Designing a minibinder for a DUF1934 protein

The target is a DUF1934 domain-containing protein from Bacillaceae, and the binder has 67 residues. Every structure described here, and every gain, loss or neutral effect, is a computational estimate rather than a measurement.

Target sequence: MLSLLTDTQTSIKIHLTTKIKLDQDEETYELTVFGRHYQKGDTIYLKYDEIQEQGTIHTVVKITKDEAFILRTGLLKMRLNFKLNEQKRGSHESELGTLFLTTNTKRFTHNETNDHCDGKLSLAYELSMQGKLAGFYEMEIVYKEEEGNQ

Starting design: DDDDIDVDTLEGIEALFDRDYAEMERAWDSGEGPLPPPLIDEMVRFIRPIRRALFNADGPSYRRRRR

Folding the sequences together gives this model.
Amino acid sequence: MLSLLTDTQTSIKIHLTTKIKLDQDEETYELTVFGRHYQKGDTIYLKYDEIQEQGTIHTVVKITKDEAFILRTGLLKMRLNFKLNEQKRGSHESELGTLFLTTNTKRFTHNETNDHCDGKLSLAYELSMQGKLAGFYEMEIVYKEEEGNQ
Amino acid sequence: DDDDIDVDTLEGIEALFDRDYAEMERAWDSGEGPLPPPLIDEMVRFIRPIRRALFNADGPSYRRRRR
Repeated sequence: MLSLLTDTQTSIKIHLTTKIKLDQDEETYELTVFGRHYQKGDTIYLKYDEIQEQGTIHTVVKITKDEAFILRTGLLKMRLNFKLNEQKRGSHESELGTLFLTTNTKRFTHNETNDHCDGKLSLAYELSMQGKLAGFYEMEIVYKEEEGNQ
Repeated sequence: DDDDIDVDTLEGIEALFDRDYAEMERAWDSGEGPLPPPLIDEMVRFIRPIRRALFNADGPSYRRRRR
């Protein structure tokens, strides 16, 4: 039996950069982590963990041809969706309750190489919280297959 | 919640996304639970420090503005 189903996961290295602008403030974050890459058809999932002093954040990024989804759980819970030139729904669960989020995506590109195992997702979007602008985000996720992953 | 989702498999990850986002869409459609405007201002203040910490595993040092 050929293992056409075996192209479902590999180990990757992820470089994530996020620039956040609100009013006159600008902050840039960079993160390098190791994670997993899963694939089904044209859909890619990137999974990684961020370990903090108070707990862990589990992140899964789902990338389709024209949409991306980010689910963050653990120390926080956040759901985001991105599609170019569309306003998409999201949520953030906090101690005060559930905050309804909206993304307005201004740039969406996803380029792949190395048979999908390497790629770059680039997003630019406005984030609003129940109608109030919370910031402008520019996010880049670069992922690369780890050597020796066979 | 369904306790049988295995997030270390592709099938589990798909199930997690499908269930979790469907639950979110239902909450949006019902209109249940939006925070009032004054609490939104407080949430923005609280979320900003958390986002800084959560996105930067090595701390804030590479976010340097000239003083």

The starting design lays its first helix across the target's strands. Binder L10 and I13 rest on target Y38 and Y45, binder F17 and Y21 meet target F69, and binder W28 lies against target R89 and F100. Acidic side chains along this stretch pair with target lysines and arginines. A loop and two further helices reach target L99, M129 and Y29. Replacements are always in the binder, and each candidate is compared with the current lead, initially this design.

1. If G33→N, L35→V and R51→Y are introduced, the predicted verdict for binding is improvement. Binder N33 and V35 both gain backbone hydrogen bonds to target T98, and V35 extends its packing from target L99 to L96 and G97. Valine favors an extended backbone, which may help this loop pair with the target strand. Binder Y51 finds no steady partner. All three replacements carry forward.

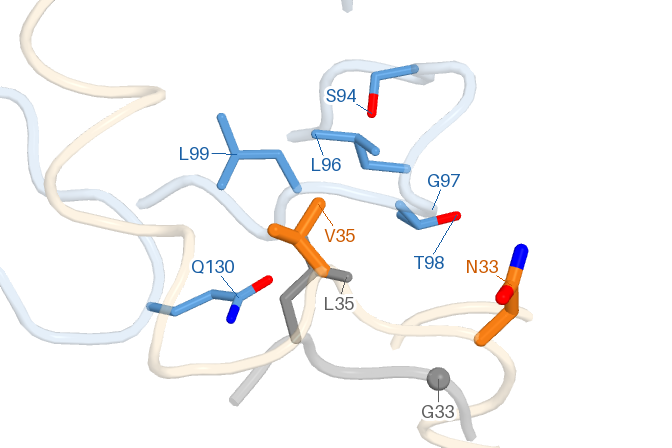
L35→V and G33→N beside target L96, T98 and L99, with old side chains gray, new ones orange and target residues blue. Dashes in these pictures mark polar contacts in a single prediction; the text counts only contacts that most of the models share.

2. Together, V7→T, Y21→Q, W28→R and V44→M are expected to weaken binding sharply. Binder Y21 packs on target F69 and R79 and hydrogen-bonds to the target backbone at I70 and L80; glutamine merely grazes F69. Binder R28 puts a positive charge beside target R89. Losing both aromatics probably outweighs M44's broader packing around target M129 and T7's extra bond to target K47.

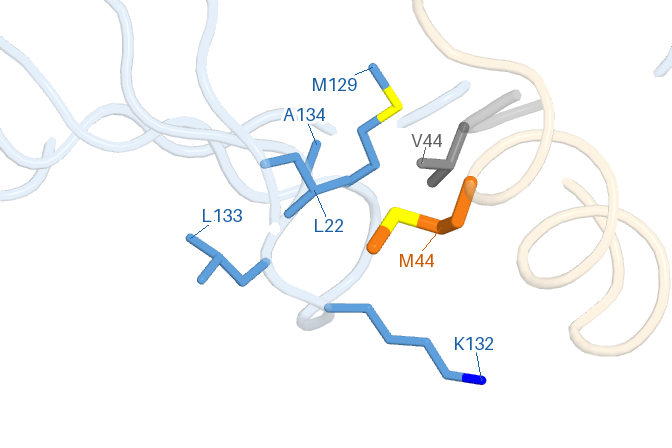
V44→M near target M129, K132, L133 and A134.

3. From what the model says, the set E11→L, N33→V, S61→N and R64→E likely diminishes binding. Binder V33 loses the backbone bond to target T98, N61 loses serine's bond to target Q52, and E64 leaves target E27, plausibly through repulsion. Binder L11 removes a like charge near target D7 but gains no contact. No single loss can be blamed.

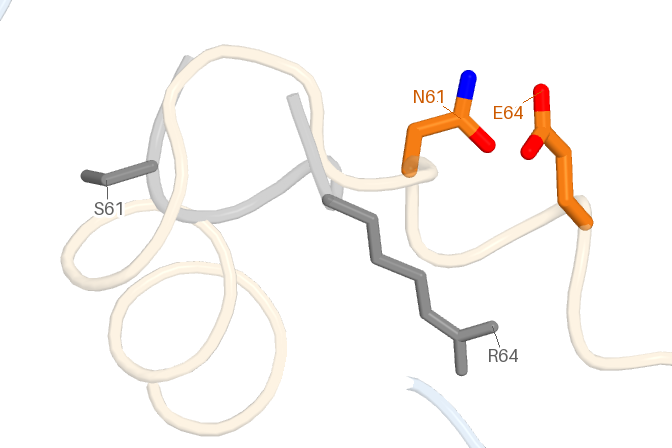
R64→E and S61→N, with the old binder laid onto the new pose and no target residue close enough to draw.

4. Predicted binding by the candidate with Y21→E, D29→W and V44→F trails far behind that of the current lead. Binder E21 hardly reaches target R79, so an opposite charge seems a poor substitute for tyrosine's ring and hydroxyl. Binder W29 forfeits the salt bridge to target R89. Extra packing from position 44, here on target M129, again fails to rescue a candidate lacking Y21.

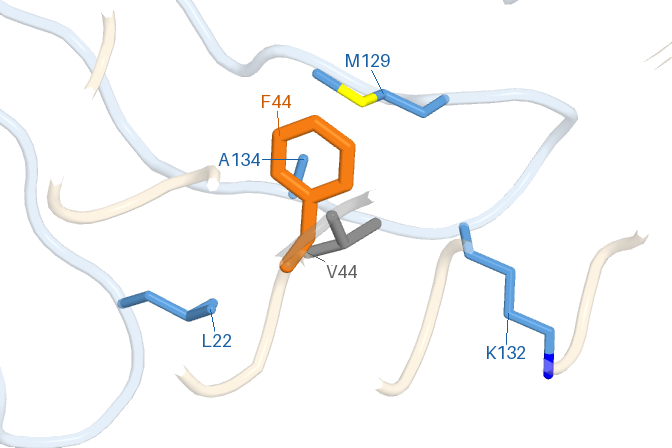
V44→F near target L22, M129 and A134.

5. Against the current lead, I13→L, D20→Q, F55→Q and Y62→W are predicted to make a better binder. Binder L13 keeps target Y38 and Y45 and also reaches V60. Binder Q20 trades salt bridges with target K77 and R79 for a hydrogen bond to R79, keeping its backbone bond. Binder Q55 leaves target L96, and W62 makes only glancing contact. A snugger fit at 13 may contribute, and all four carry forward.

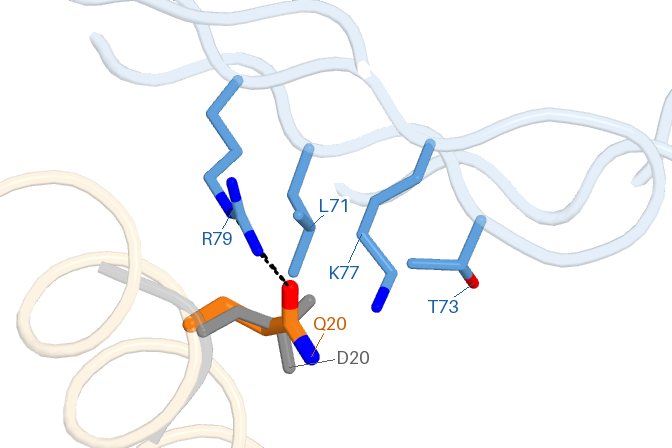
D20→Q near target L71, K77 and R79.

6. When A27→L, I40→L and R65→I enter the current lead, modelled binding is left essentially unchanged. Binder position 27 shifts from target F100 to E93, and L40 keeps target Q130 but loses K132. Binder I65 retains its backbone bond to target T28 and adds packing there and on E30. Binder E23 also loses its bridge to target R79. Gains and losses may cancel, and the lead stays.

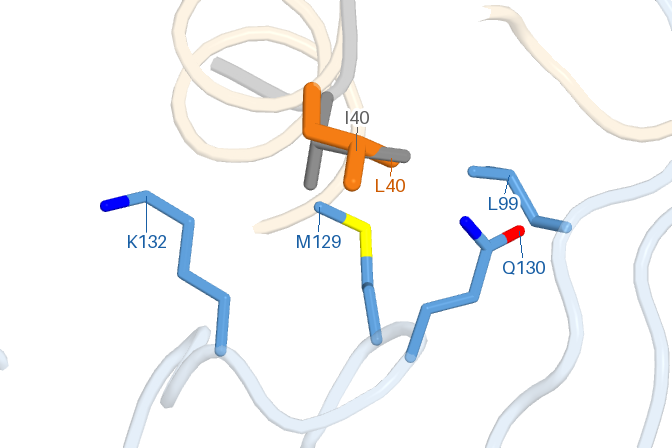
I40→L near target M129, Q130 and K132.

7. With D8→V, E25→Q and D29→K, the computed verdict for binding is impairment. Each replacement removes a salt bridge, from binder position 8 to target K47 and from 25 and 29 to target R89. Binder V7's backbone bond to K47 goes too. These basic target residues appear to want acidic partners, though the individual costs cannot be separated.

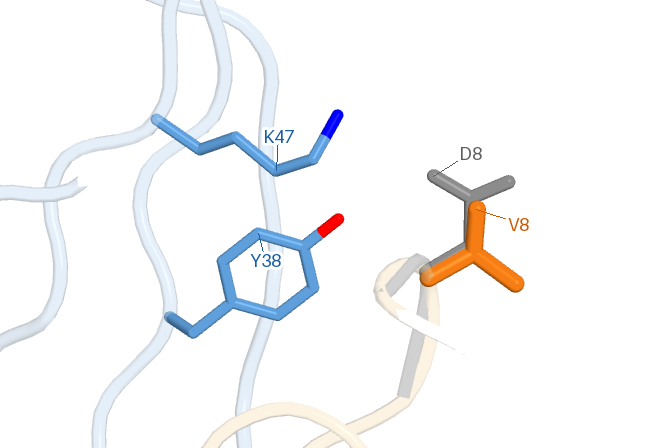
D8→V near target Y38 and K47.

8. The combination V35→I, I47→P and P49→A is expected to leave binding about as it is. Binder I35, branched like valine, reproduces the same loop contacts. Binder P47 exchanges target M78 and M129 for L22, while binder R48 gains salt bridges to target D25 and E27. Position 49 has no lasting contact either way. None of these replacements is kept.

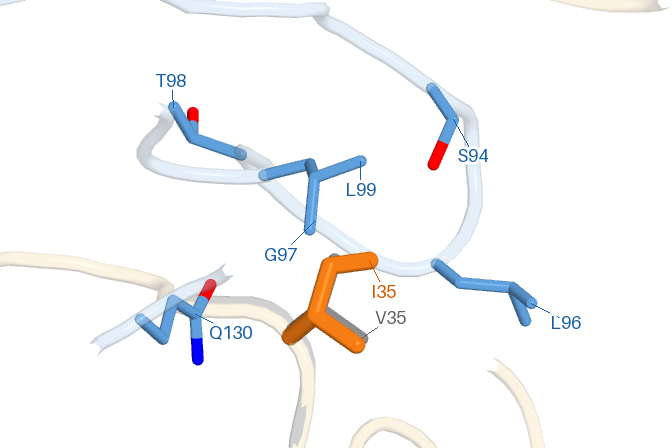
V35→I beside target L96, T98, L99 and Q130.

9. According to the model, D8→E, L10→A, E14→Q and R63→W together likely have little effect on binding. Binder E8 preserves the bridge to target K47 and adds a hydrogen bond to target Y38. Binder A10 keeps only target Y45, Q14 gives up the bridge to target K40, and W63 has no steady partner. This edge of the interface seems tolerant, unless E8 masks the losses. The lead stands.

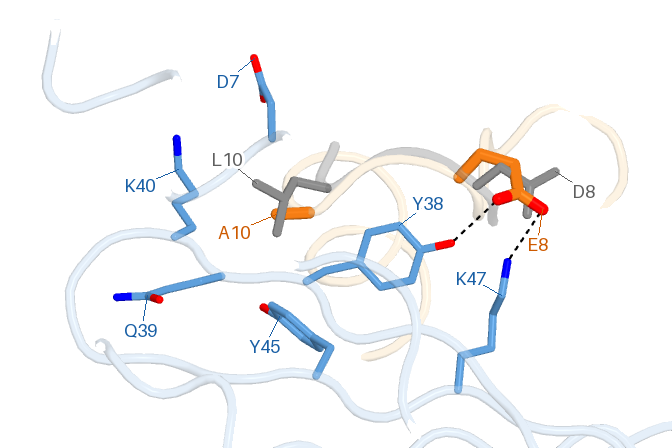
L10→A and D8→E near target Y38, K40, Y45 and K47.

10. Computed binding by the candidate with L13→G, L39→M, Y51→D and R67→F falls short of the current lead's. Glycine at 13 removes the side chain covering target Y38, Y45 and V60, and may loosen the helix. Binder Y51, which in this lead packs on target I20, Y29 and Y137, becomes an aspartate bridging to target R72. Binder F67 loses the bridge to target E26, while M39 still meets target L96. Lost hydrophobic packing is a plausible cause.

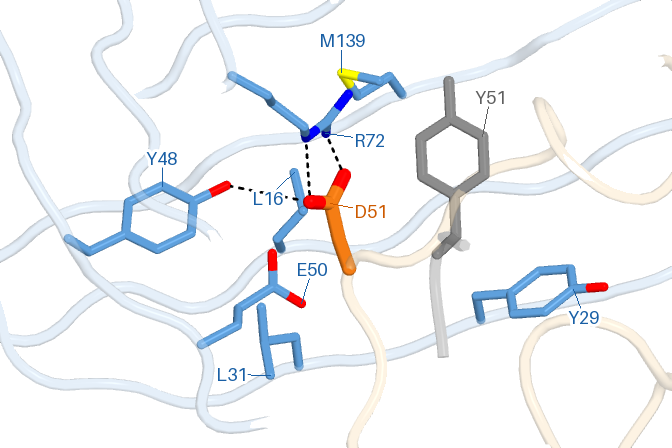
Y51→D near target Y29, E50 and R72.

11. Relative to the current lead, V7→T, P60→F and S61→G are predicted to leave the binder much the same. Binder T7 holds target K47 through its backbone, as valine does. Positions 60 and 61 have no persistent contact before or after, so the new ring finds nothing to pack against. The lead is retained.

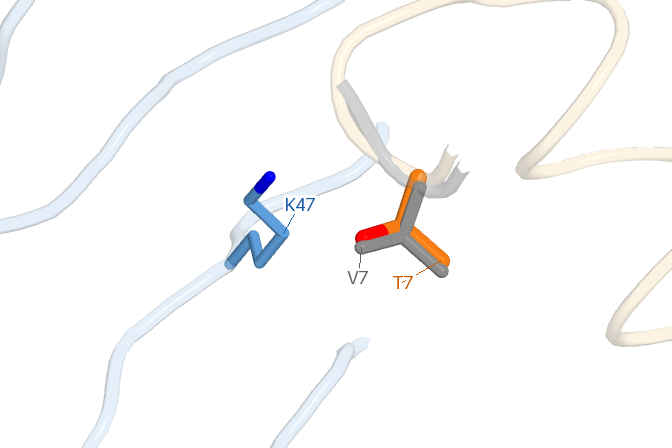
V7→T beside target K47.

12. When L13→N, E32→D and P34→S are introduced, predicted binding is greatly weakened. Binder N13 only brushes target Y38, Y45 and V60, and its polar amide is ill suited to that largely nonpolar patch. Binder D32 stays peripheral, and S34 still touches target F100. Position 13 is the likeliest cause, although losing proline could also loosen the loop.

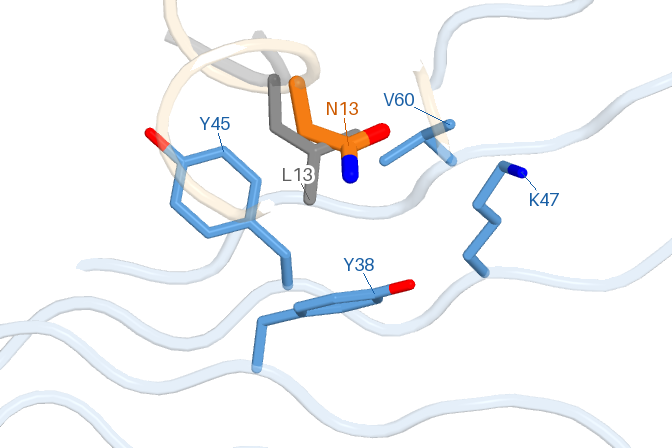
L13→N near target Y38, Y45, K47 and V60.

13. If F17→L, W28→E, P34→F and S61→N are made, the predicted verdict for binding is severe impairment. The model cannot place this candidate reliably, so its contacts are unknown. In the lead, binder F17 spans target Y45, V60, K62, F69 and L71, while binder W28 covers target R89 and F100. Removing both rings may leave the first helix poorly anchored.

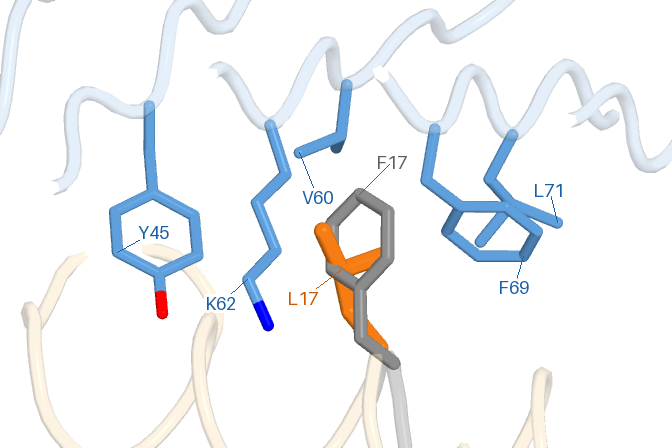
F17→L with target Y45, V60, K62, F69 and L71.

14. Together, W28→R, I50→L and R65→I are expected to weaken binding. Binder R28 keeps tryptophan's packing partners and bonds to the target backbone at G90 and L101, but again brings like charge to target R89. Binder L50 loses target L76 and M78. Since I65 behaves as in the neutral candidate 6, suspicion falls on the other two replacements.

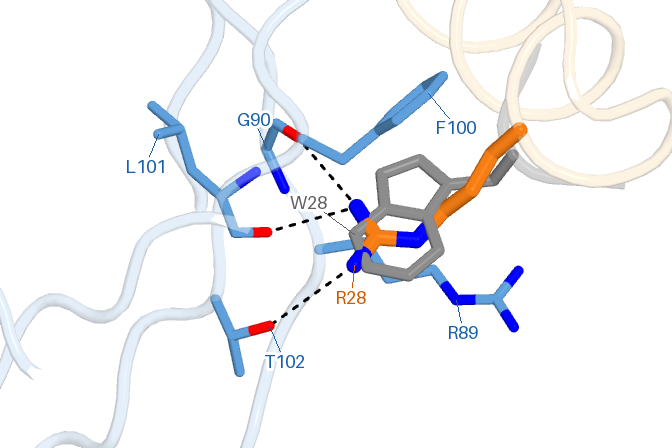
W28→R near target R89, G90, F100 and L101.

15. From what the model says, the set V7→T, I47→P and A57→I likely enhances binding greatly. Binder I57 packs on target T18 and Y29, where alanine has no steady contact. Binder P47 moves from target M78 and M129 to L22 and A134, and T7 keeps its bond to target K47. The replacements at 7 and 47 each appeared in neutral candidates, which points to I57 or the combination without isolating either. All three carry forward.

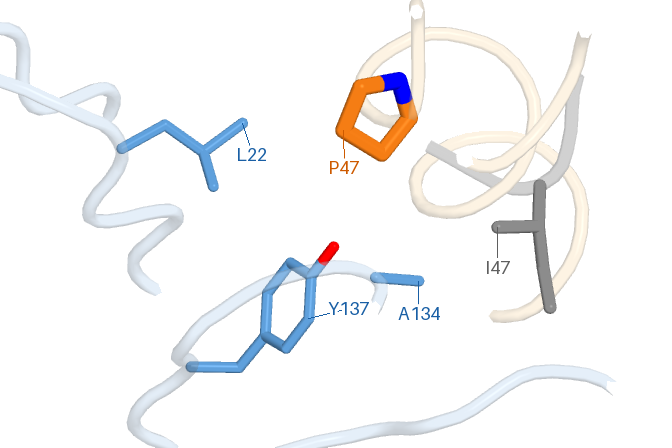
I47→P near target L22, A134 and Y137, with the old binder laid onto the new pose.

16. Modelled binding by the candidate with E23→T, A53→K, N56→I and R65→F lies far below that of the current lead. Binder T23 loses bridges to target K77 and R79, K53 only skims target L96, and F65 loses its hold on target T28 and E30. Binder I56 abandons hydrogen bonds to target E50 and Q52 and packs on M78 and M129 instead, suggesting that this loop has been displaced.

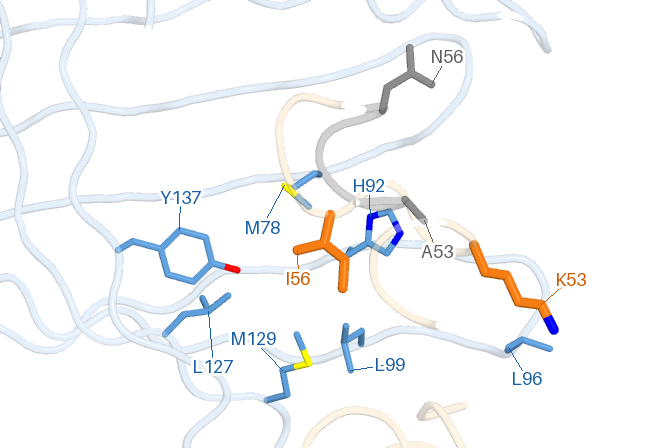
N56→I and A53→K near target M78, L96 and M129, with the old binder laid onto the new pose.

17. Against the current lead, L10→M, L13→F, E23→D and E32→K are predicted to give a much poorer binder. Binder M10 and F13 keep their predecessors' partners, F13 adds target K47, and K32 remains peripheral. The shorter D23 loses the bridges to target K77 and R79, yet candidate 6 tolerated their absence. Crowding by F13 is possible, but the contacts do not explain so large a drop.

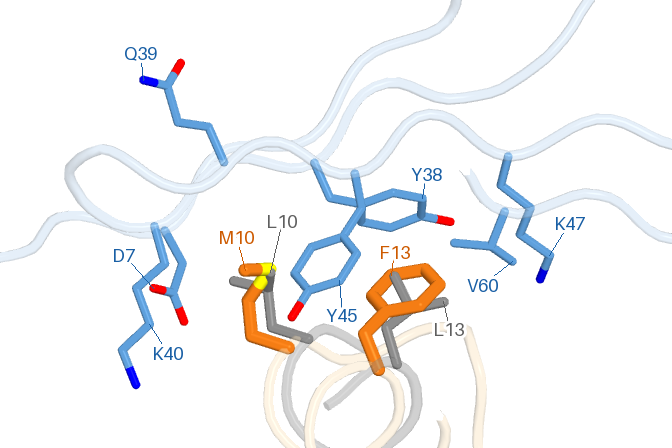
L10→M and L13→F near target Y38, Y45, K47 and V60.

The best design overall is candidate 15, which accumulates the replacements of candidates 1, 5 and 15. It has a confidently modelled interface and is predicted to bind far better than the start.

Final design: DDDDIDTDTLEGLEALFDRQYAEMERAWDSGENPVPPPLIDEMVRFPRPIYRALQNIDGPSWRRRRR

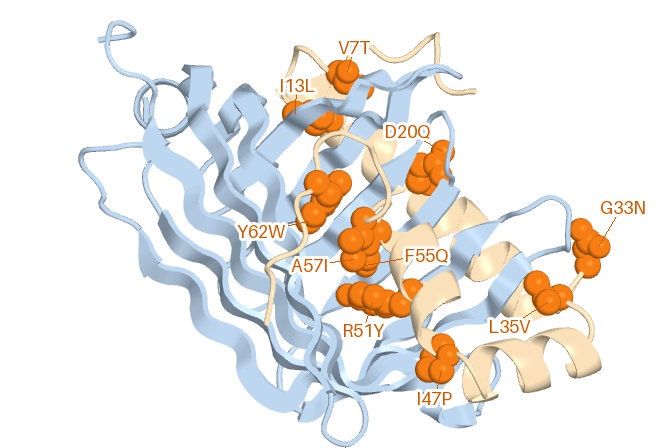
The whole final complex, with the target pale blue, the binder pale orange and side chains that differ from the start as orange spheres.

What does this target want? Because replacements come in groups, the preferences remain inferences. Along the binder's first helix, the predictions favor leucine at 13 against target Y38, Y45 and V60, phenylalanine at 17 against target F69 and L71, tyrosine at 21 for packing and bonds to the target backbone, and tryptophan at 28 over target R89 and F100. They also favor acids at 8, 25 and 29, facing target K47 and R89, and possibly glutamate at 23.

Beyond that helix, the predictions favor binder N33 with valine or isoleucine at 35, pairing with the backbone of target T98. They also support binder N56 bonded to target E50 and Q52, and isoleucine at 57 on target T18 and Y29, alongside proline at 47. They argue against shrinking or removing the first helix's aromatics, placing glycine, asparagine or perhaps phenylalanine at 13, and bringing positive charge near target R89.